Substitutions in a minibinder against a bacterial GxxExxY protein

The target is a bacterial GxxExxY protein, possibly a single domain of it. Its binding site is a largely hydrophobic surface of helices and strands, bordered by loops bearing charged residues. The binder is a 94-residue miniprotein that approaches it with two helices and adjoining loops. All structures here are computed, and every statement about binding derives from them rather than from measurement.

Target sequence: MLESVYEEALAWELSEAGLRVERQKAVPILYKENVLATPLKLDLLLNGLVIVECKATSKYNDIFAAQCLTYLRLINLKLGIVVNFGERMVKDGFHRVVNGL

Starting binder, which is the initial lead: QEEEESPEEQRESSLDFLREFYDELSEDPKTGKKRAFFSKETFKIINLLLKAAIRVFVRLNGGLSKKEYKKFSKKLEKAQKKAKRRILKELFGQ

Computed backbone of the complex, before any changes:
Amino acid sequence: MLESVYEEALAWELSEAGLRVERQKAVPILYKENVLATPLKLDLLLNGLVIVECKATSKYNDIFAAQCLTYLRLINLKLGIVVNFGERMVKDGFHRVVNGL
Amino acid sequence: QEEEESPEEQRESSLDFLREFYDELSEDPKTGKKRAFFSKETFKIINLLLKAAIRVFVRLNGGLSKKEYKKFSKKLEKAQKKAKRRILKELFGQ
């Protein structure tokens, strides 16, 4: 199952639950006072507070958390969740990422 | 090798995950002391996210009947409320 199918289904369920869902939100990168031409895109932003990154891979990679942390720092948010639908158990697919002190 | 967990096992594992997830969010990793790092709204978002993600996982990967999902959803909501009360109690000394 493609990641985009899981992301779209999740966005739908979250919207039905009453959350404000922003999909594929551009995150501009500043480097030495310049905006880089290719902005990053985060998968989901919920109520302007929580980033969600959807994965559908057989094995979690630490780069997923590092990517999410980069987004959190760029838009100054505290919490992201990487949701990997490729795990055998739902619990193993949830990885919190905290931008904090 | 690796086997798919049954729908019941996935449900029970998700309840345990919810308890642990809330405990970890409220804990300072350096001292082990309990404290709230996140707002009430953030915890609400996390609960709705977990419920939605389980729904997506079950529907697209196979799993629970509507009746089983309703029963599971009620248990999740109860566990969420209990965990939230526990965190608030520890912070406000009640």
């Amino acid at each position: 199952m493609l990641e985009s199918v899981y992301e779209e289904a999740l966005a739908w369920e979250l919207s039905e639950a009453g959350l404000r869902v922003e999909r594929q939100k551009a995150v501009p990168i500043l480097y030495k006072e310049n905006v880089l031409a290719t902005p990053l895109k985060l998968d989901l932003l919920l109520n302007g507070l929580v980033i969600v990154e959807c994965k559908a891979t057989s094995k979690y990679n630490d780069i997923f958390a590092a990517q999410c942390l980069t987004y959190l720092r760029l838009i100054n948010l505290k919490l992201g969740i990487v949701v990997n639908f490729g795990e055998r158990m739902v619990k193993d697919g949830f990885h919190r990422v905290v931008n904090g002190l | 090798q690796e086997e798919e967990e049954s729908p019941e096992e996935q449900r029970e594992s998700s309840l345990d995950f919810l308890r642990e997830f809330y405990d970890e969010l409220s804990e300072d990793p350096k001292t082990g002391k309990k404290r709230a790092f996140f707002s009430k709204e953030t915890f609400k978002i996390i609960n709705l996210l977990l419920k939605a993600a389980i729904r997506v996982f079950v529907r697209l990967n196979g799993g629970l009947s509507k009746k089983e999902y309703k029963k599971f959803s009620k248990k999740l909501e109860k566990a969420q409320k209990k965990a939230k009360r526990r965190i608030l109690k520890e912070l406000f000394g009640q």

The first mutant is E3A+L49R+A52V. Binder E3 makes a backbone hydrogen bond to target R88, binder L49 lies among target L10, L14, V52 and I81, and binder A52 rests on target E13 and L14. If these substitutions are built in, the target is predicted to find the binder a far looser partner. No reliable bound arrangement emerges. Burying arginine in a hydrophobic pocket is the likeliest cause, although it is not tested alone.

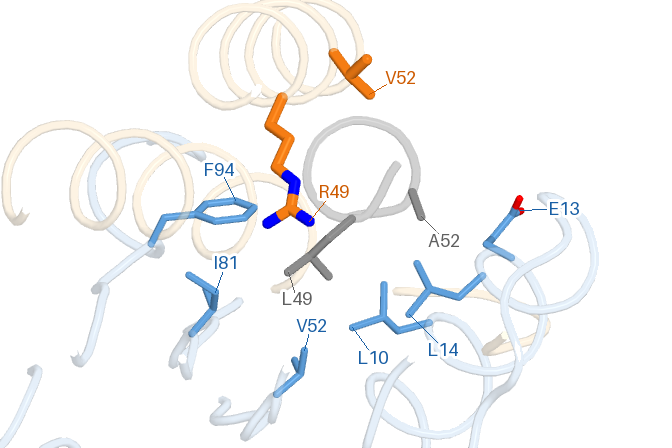
L49R and A52V are laid onto the earlier design's pose near target L10, E13, L14 and I81, with old side chains gray, new ones orange and target residues blue. The close-ups each come from a single predicted structure, whose polar contacts are dashed; the text goes by what most predictions agree on, which may be fewer bonds.

In F38Y+F57S, binder F38 starts against target K78, L79 and V98, and binder F57 against target F85 and V90. The binder's modelled grip is kept about as it was. Y38 retains only target L79, and S57 merely grazes its former partners. Neither phenylalanine seems indispensable in this background.

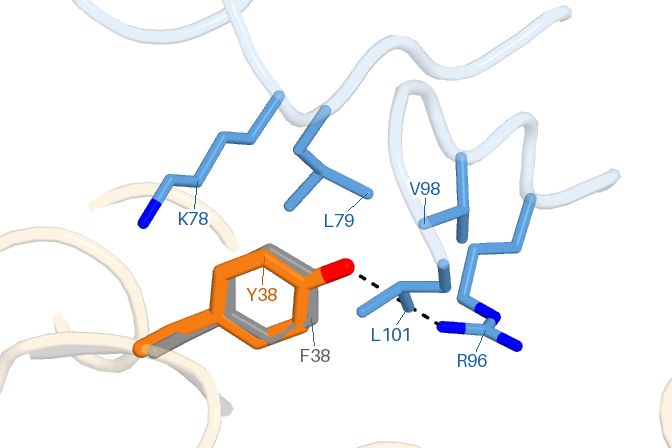
F38Y is shown with target K78, L79, R96 and V98.

L25Q+L48R replaces binder L25, which brushes target L79 and R96, and binder L48, which covers target A17 and L19. The complex is computed to be about as stable as with the current lead. Q25 has no lasting contact, while R48 stays on target L19 and hydrogen-bonds to the backbone of target A17. Position 48 is probably exposed enough to accommodate a charge.

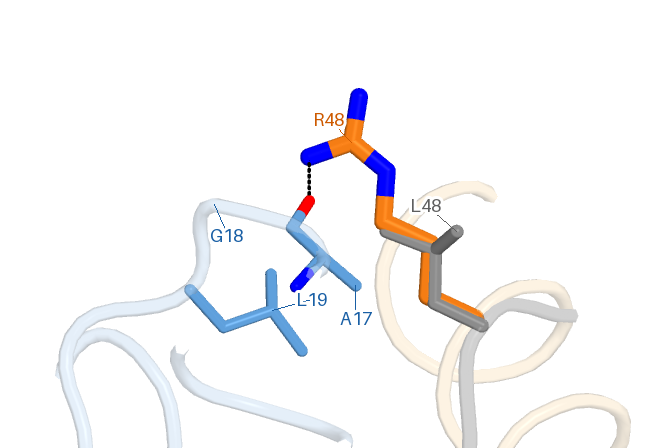
L48R is shown with target A17, G18 and L19.

P29A+T42E changes binder P29, which has no regular target contact, and binder T42, which just reaches target L49, V50 and L79. For this pair, predicted binding is higher, and the mutant becomes the current lead. E42 lies against target L49 and forms a salt bridge with target K78, while binder D28 gains one with target R96. A29 makes no contact, but removing proline may steady the first helix, so either substitution could contribute.

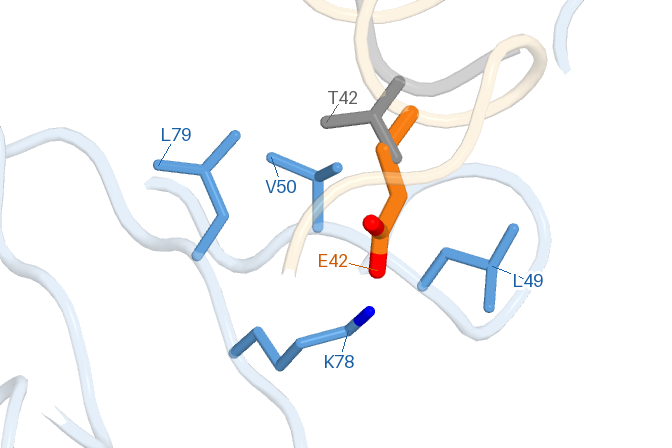
T42E is shown with target L49, V50, K78 and L79.

F21V+A53G alters binder F21, which rests on target I81 and R96, and binder A53, which meets target F94. Set against the current lead, this mutant is a weaker binder in the prediction. V21 no longer reaches the target, and G53 only skims target L10, F85 and F94. Lost hydrophobic packing is a plausible reason, and glycine may also destabilize the helix.

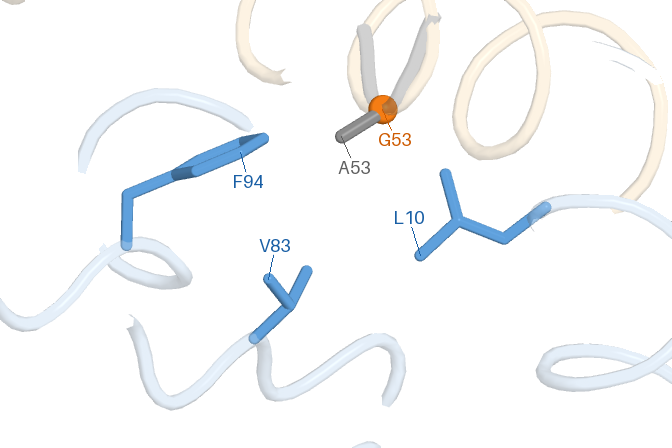
A53G is shown with target L10, V83 and F94.

F37S+F57H involves binder F37, which touches target K78 and G100 and bonds to K78 through the backbone, and binder F57, which now spans target F85 and E87 to V90. With these substitutions, the target is expected to find a looser partner. S37 keeps only the backbone bond. H57 retains target F85 and V90 and hydrogen-bonds to the backbone of target R88. Reduced packing at both sites may add up.

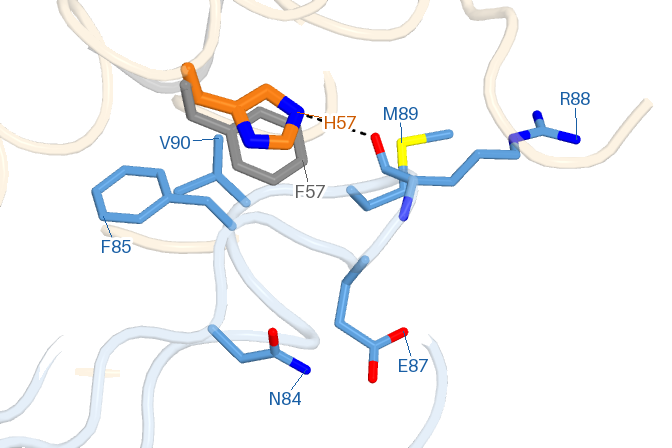
F57H is shown with target F85, E87, R88, M89 and V90.

In L48Y+A52G+I54N, binder L48 initially covers target A17 and L19, binder A52 meets target E13 and L14, and binder I54 grazes target V90 and F94. The predicted grip is loosened. Y48 keeps the leucine's partners, but G52 loses target L14 and N54 barely reaches target V90. Glycine and asparagine both favor helices less than the residues they replace, which may compound the lost packing.

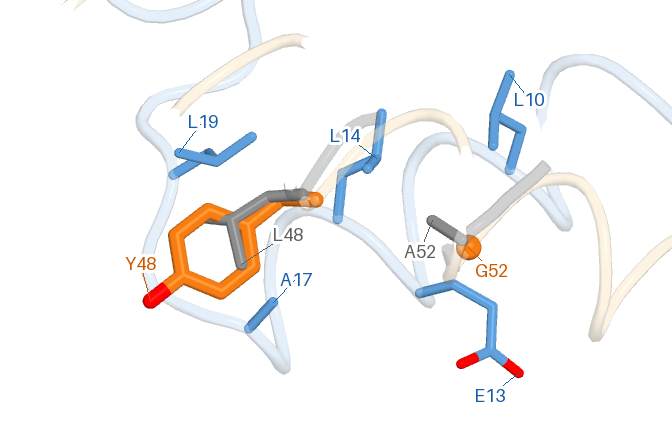
L48Y and A52G are shown with target L10, E13, L14, A17 and L19.

D28E+F57H changes binder D28, salt-bridged to target R96, and again binder F57, which lies along the target loop from F85 to V90. The modelled complex appears as stable as that of the current lead. E28 preserves the salt bridge, and H57 keeps target F85 and V90 while bonding to the backbone of target E87. Histidine can evidently be tolerated, so the earlier decline may reflect F37S or that particular pairing.

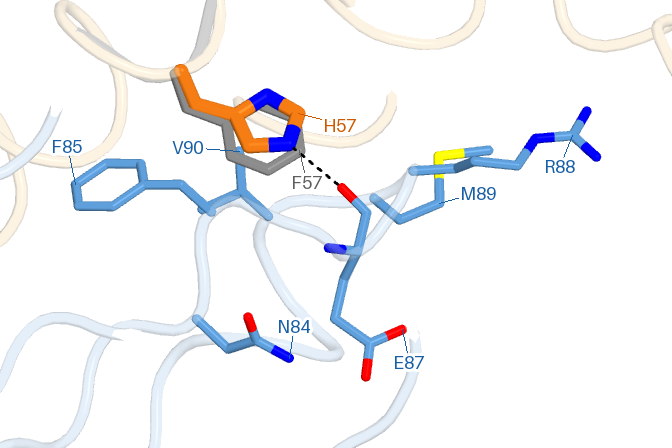
F57H is shown beside the target segment from N84 to V90.

S13D+L60V+N61M replaces binder S13, lightly touching target M89 and K91, binder L60, on target M1 and Y6, and binder N61, hydrogen-bonded to target Y6 and the backbone of target F85. Computed binding is lower. D13 meets target M89 and V60 keeps the leucine's partners, but M61 loses contact. Methionine cannot reproduce the asparagine's hydrogen bonds, which may explain the decline.

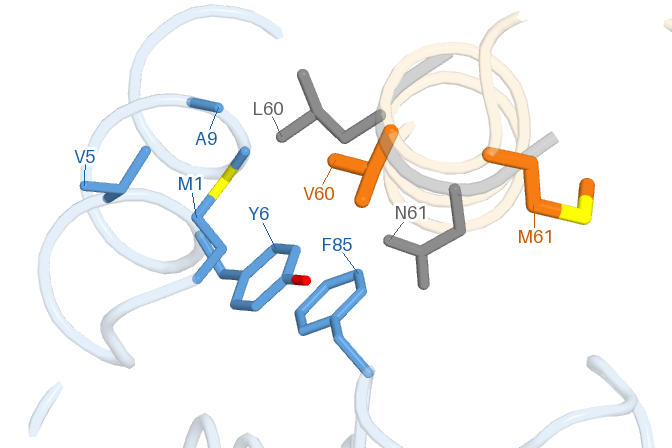
L60V and N61M are shown with target M1, V5, Y6, A9 and F85.

S14M+L49E+V56L alters binder S14, against target V90, binder L49, enclosed by target L10, L14, L46, V52 and I81, and binder V56, on target A9, L10, E13 and F85. The mutant is predicted to be a much weaker binder than the current lead, and the model cannot place it with confidence. Both charges at binder position 49 have now accompanied this result, suggesting that the pocket needs a nonpolar occupant, though other substitutions were present each time.

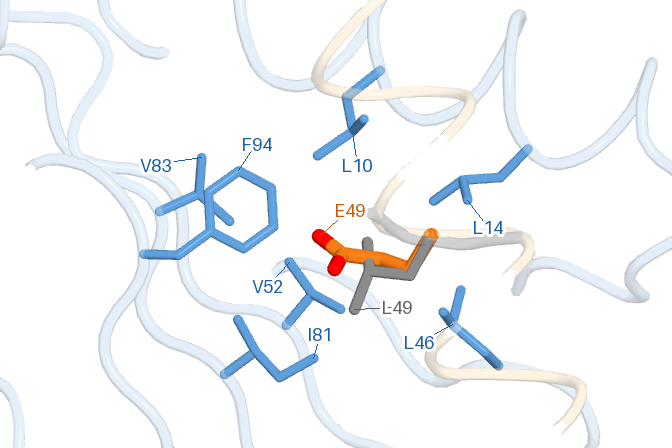
L49E is shown with target L10, L14, L46, V52, I81 and F94.

D28Q+F57Y acts on the salt bridge from binder D28 to target R96 and on the contact of binder F57 with the target loop from F85 to V90. The target is expected to find this mutant an essentially unchanged partner. Q28 only brushes target R96, while Y57 hydrogen-bonds to the backbone of target E87, R88 and M89. These effects may cancel, or both may be minor.

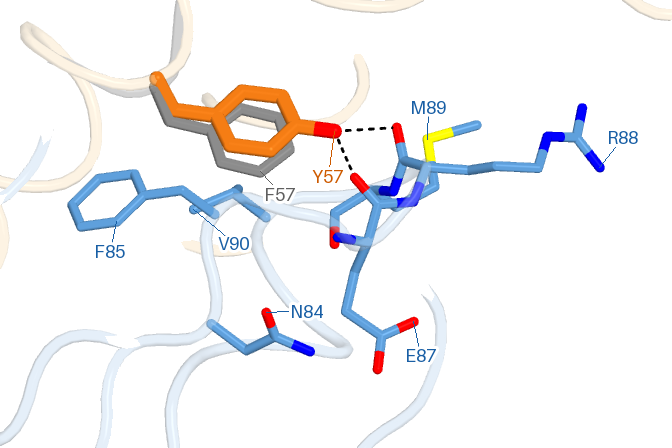
F57Y is shown with target F85, E87, R88, M89 and V90.

In D28E+F37T+A53M, binder D28 pairs with target R96, binder F37 touches target K78 and G100, and binder A53 meets target F94. The computed grip stays much as it was. The salt bridge at binder position 28 and the backbone bond at 37 survive, and M53 extends across target V83, F85, V90, G93 and F94. There appears to be room for methionine, although the mutant shows no net benefit.

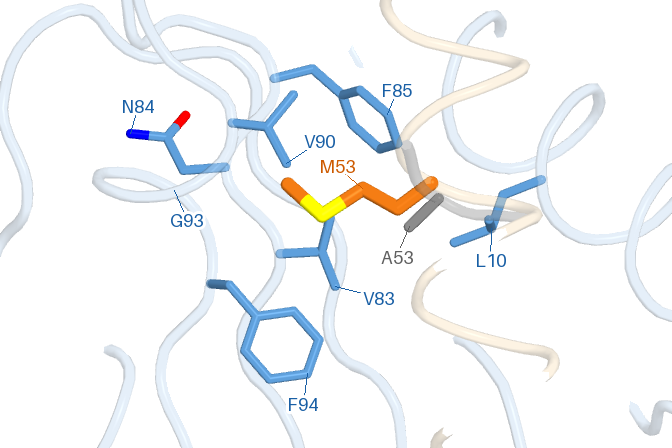
A53M is shown with target V83, F85, V90, G93 and F94.

E2F+F21L changes binder E2, which has no persistent contact in the current lead, and binder F21, on target I81 and R96. The predicted complex appears less stable. F2 remains out of contact, and L21 keeps target R96 but loses target I81. As with valine, binder F17 also slips from target V90, suggesting that the larger ring at position 21 supports this patch.

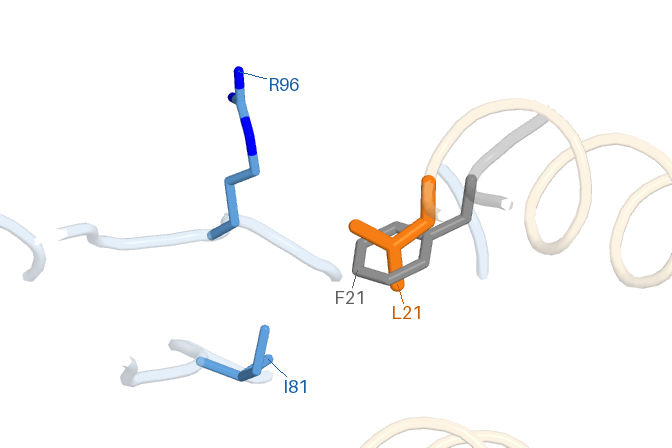
F21L is shown with target I81 and R96.

E2W+F37Y replaces the same unengaged binder E2 and binder F37, which lies on target K78 and G100. For this pair, predicted binding is steady. W2 only grazes target R88, and Y37 keeps just the backbone bond to target K78. Tolerance of an aromatic residue at binder position 2 points to F21L as the likelier cause of the preceding loss.

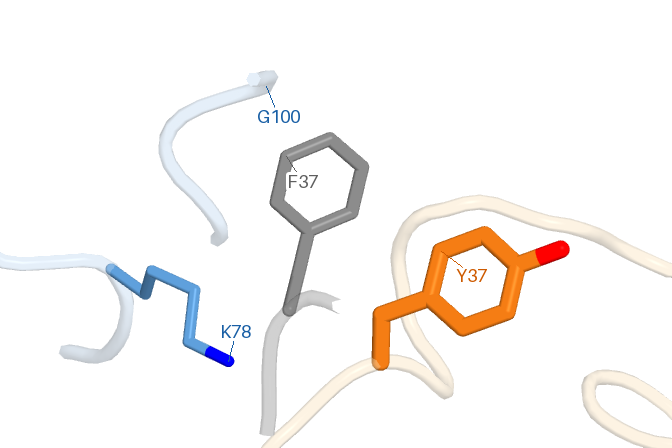
F37Y is shown with target K78 and G100.

F37I+F38L+I45V alters binder F37, on target K78 and G100, binder F38, on target L79 and V98, and binder I45, among target L19, L46, N47, L49 and V50. Set against the current lead, the mutant is computed to be a stronger binder, and it takes over as lead. I37 keeps the backbone bond to target K78, L38 barely reaches target L79, and V45 retains every partner except target L49. The contacts do not explain the gain.

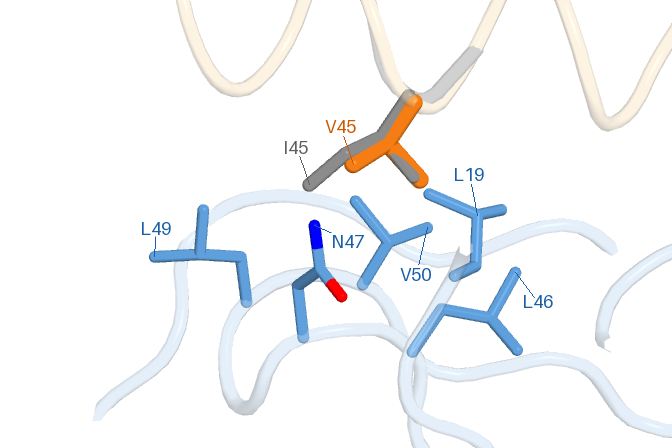
I45V is shown with target L19, L46, N47, L49 and V50.

In E24P+L50Y+R55N, binder E24 and R55 lightly touch target R96 and E13, respectively, and binder L50 rests on target F94. The target is predicted to find this mutant a far looser partner. P24 makes no contact, N55 meets target E13, and Y50 spreads over target V90, K91 and F94, while binder F17 loses target V90 and K91. Proline may disrupt the first helix, and tyrosine may displace F17.

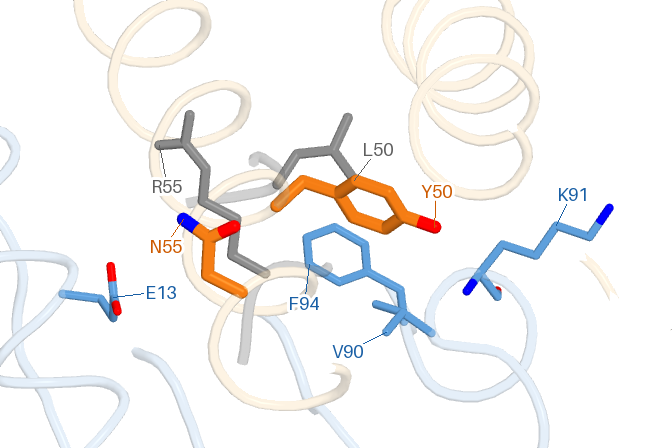
L50Y and R55N are shown with target E13, V90, K91 and F94.

L25G+L38F changes binder L25, now against target R96, and binder L38, at the fringe of target L79. The modelled grip is greatly loosened. F38 contacts target L79 and R96, but G25 hardly touches R96, and binder D28 loses its salt bridge to it. Since earlier leads carried F38 and glutamine was tolerated at position 25, glycine weakening the first helix is the likelier explanation.

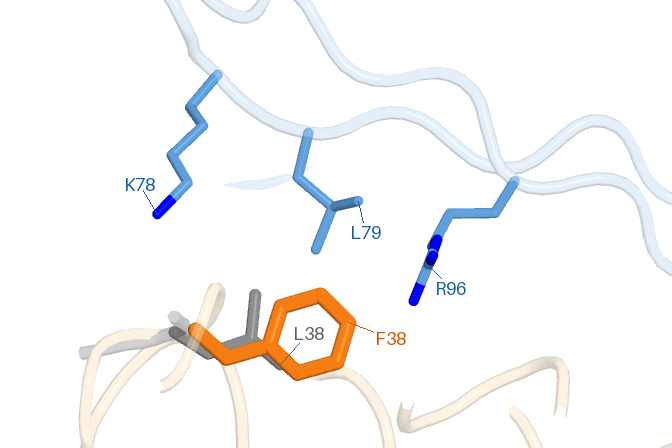
L38F is shown with target K78, L79 and R96.

E3P+L60F replaces binder E3, now without a regular contact, and binder L60, which lies on target Y6. Carrying these substitutions, the complex is predicted to be more stable, and the mutant becomes the current lead. P3 makes no lasting contact, whereas F60 covers target M1, Y6 and A9. The broader hydrophobic coverage probably helps, even though binder N61 loses its hydrogen bond to target Y6.

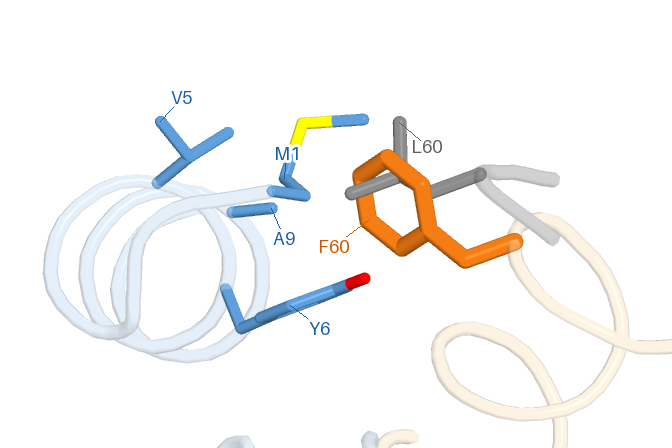
L60F is shown with target M1, V5, Y6 and A9.

E5L+I37E+I46L alters binder E5, which lacks a stable contact, binder I37, which touches target L101 and bonds through the backbone to target K78, and binder I46, on target V50 and L79. Computed binding is higher, and the mutant is carried forward. L5 lies on target R88 and M89, E37 keeps the backbone bond, and L46 meets target L79 and I81. Binder E2 and P3 also engage target R88, while binder E42 loses its salt bridge. Better anchoring of the binder's N-terminus may contribute, but no substitution is isolated.

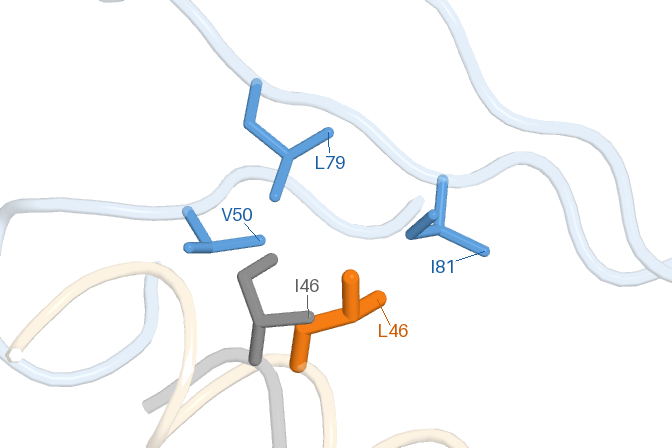
I46L is shown with target V50, L79 and I81.

This mutant is the best design overall, with a confidently modelled interface and much stronger predicted binding than the starting binder. It differs from the start by E3P+E5L+P29A+F37E+F38L+T42E+I45V+I46L+L60F.

Final sequence: QEPELSPEEQRESSLDFLREFYDELSEDAKTGKKRAELSKEEFKVLNLLLKAAIRVFVRFNGGLSKKEYKKFSKKLEKAQKKAKRRILKELFGQ

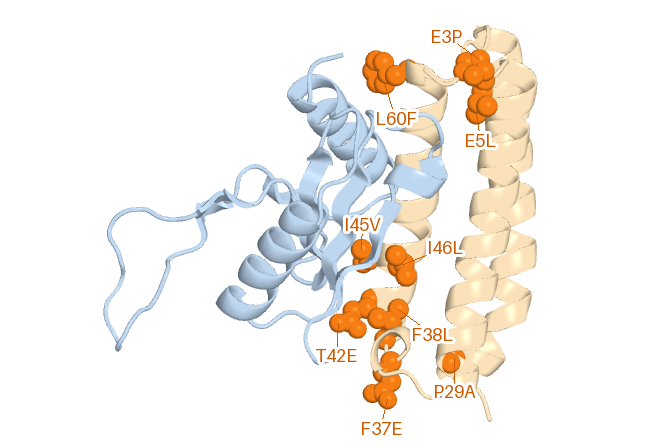
The final complex is shown with the target pale blue, the binder pale orange and the side chains that differ from the start as orange spheres.

The predictions favor a hydrophobic face on the binder's second helix. Leucine at position 49 fills the pocket around target L10, L14, V52 and I81, supported by aliphatic residues at binder positions 45, 46, 50 and 56 and alanines at 52 and 53. Binder F60 covers the start of the target's first helix, with N61 beside it bonding to the backbone of target F85. On the binder's first helix, F17 and F21 cover the region around target F94 and R96.

At the rim, the favored design sets acidic residues against target R88 and R96 and a leucine against target M89, although individual salt bridges appear replaceable. Binder position 37 bonds through its backbone and accepts varied side chains, and positions 48 and 57 also allow some latitude. Bearing in mind that every mutant combines substitutions, the predictions argue against a charge at binder position 49, a smaller residue at 21, loss of the polar side chain at 61, and new glycines or prolines within the contacting helices.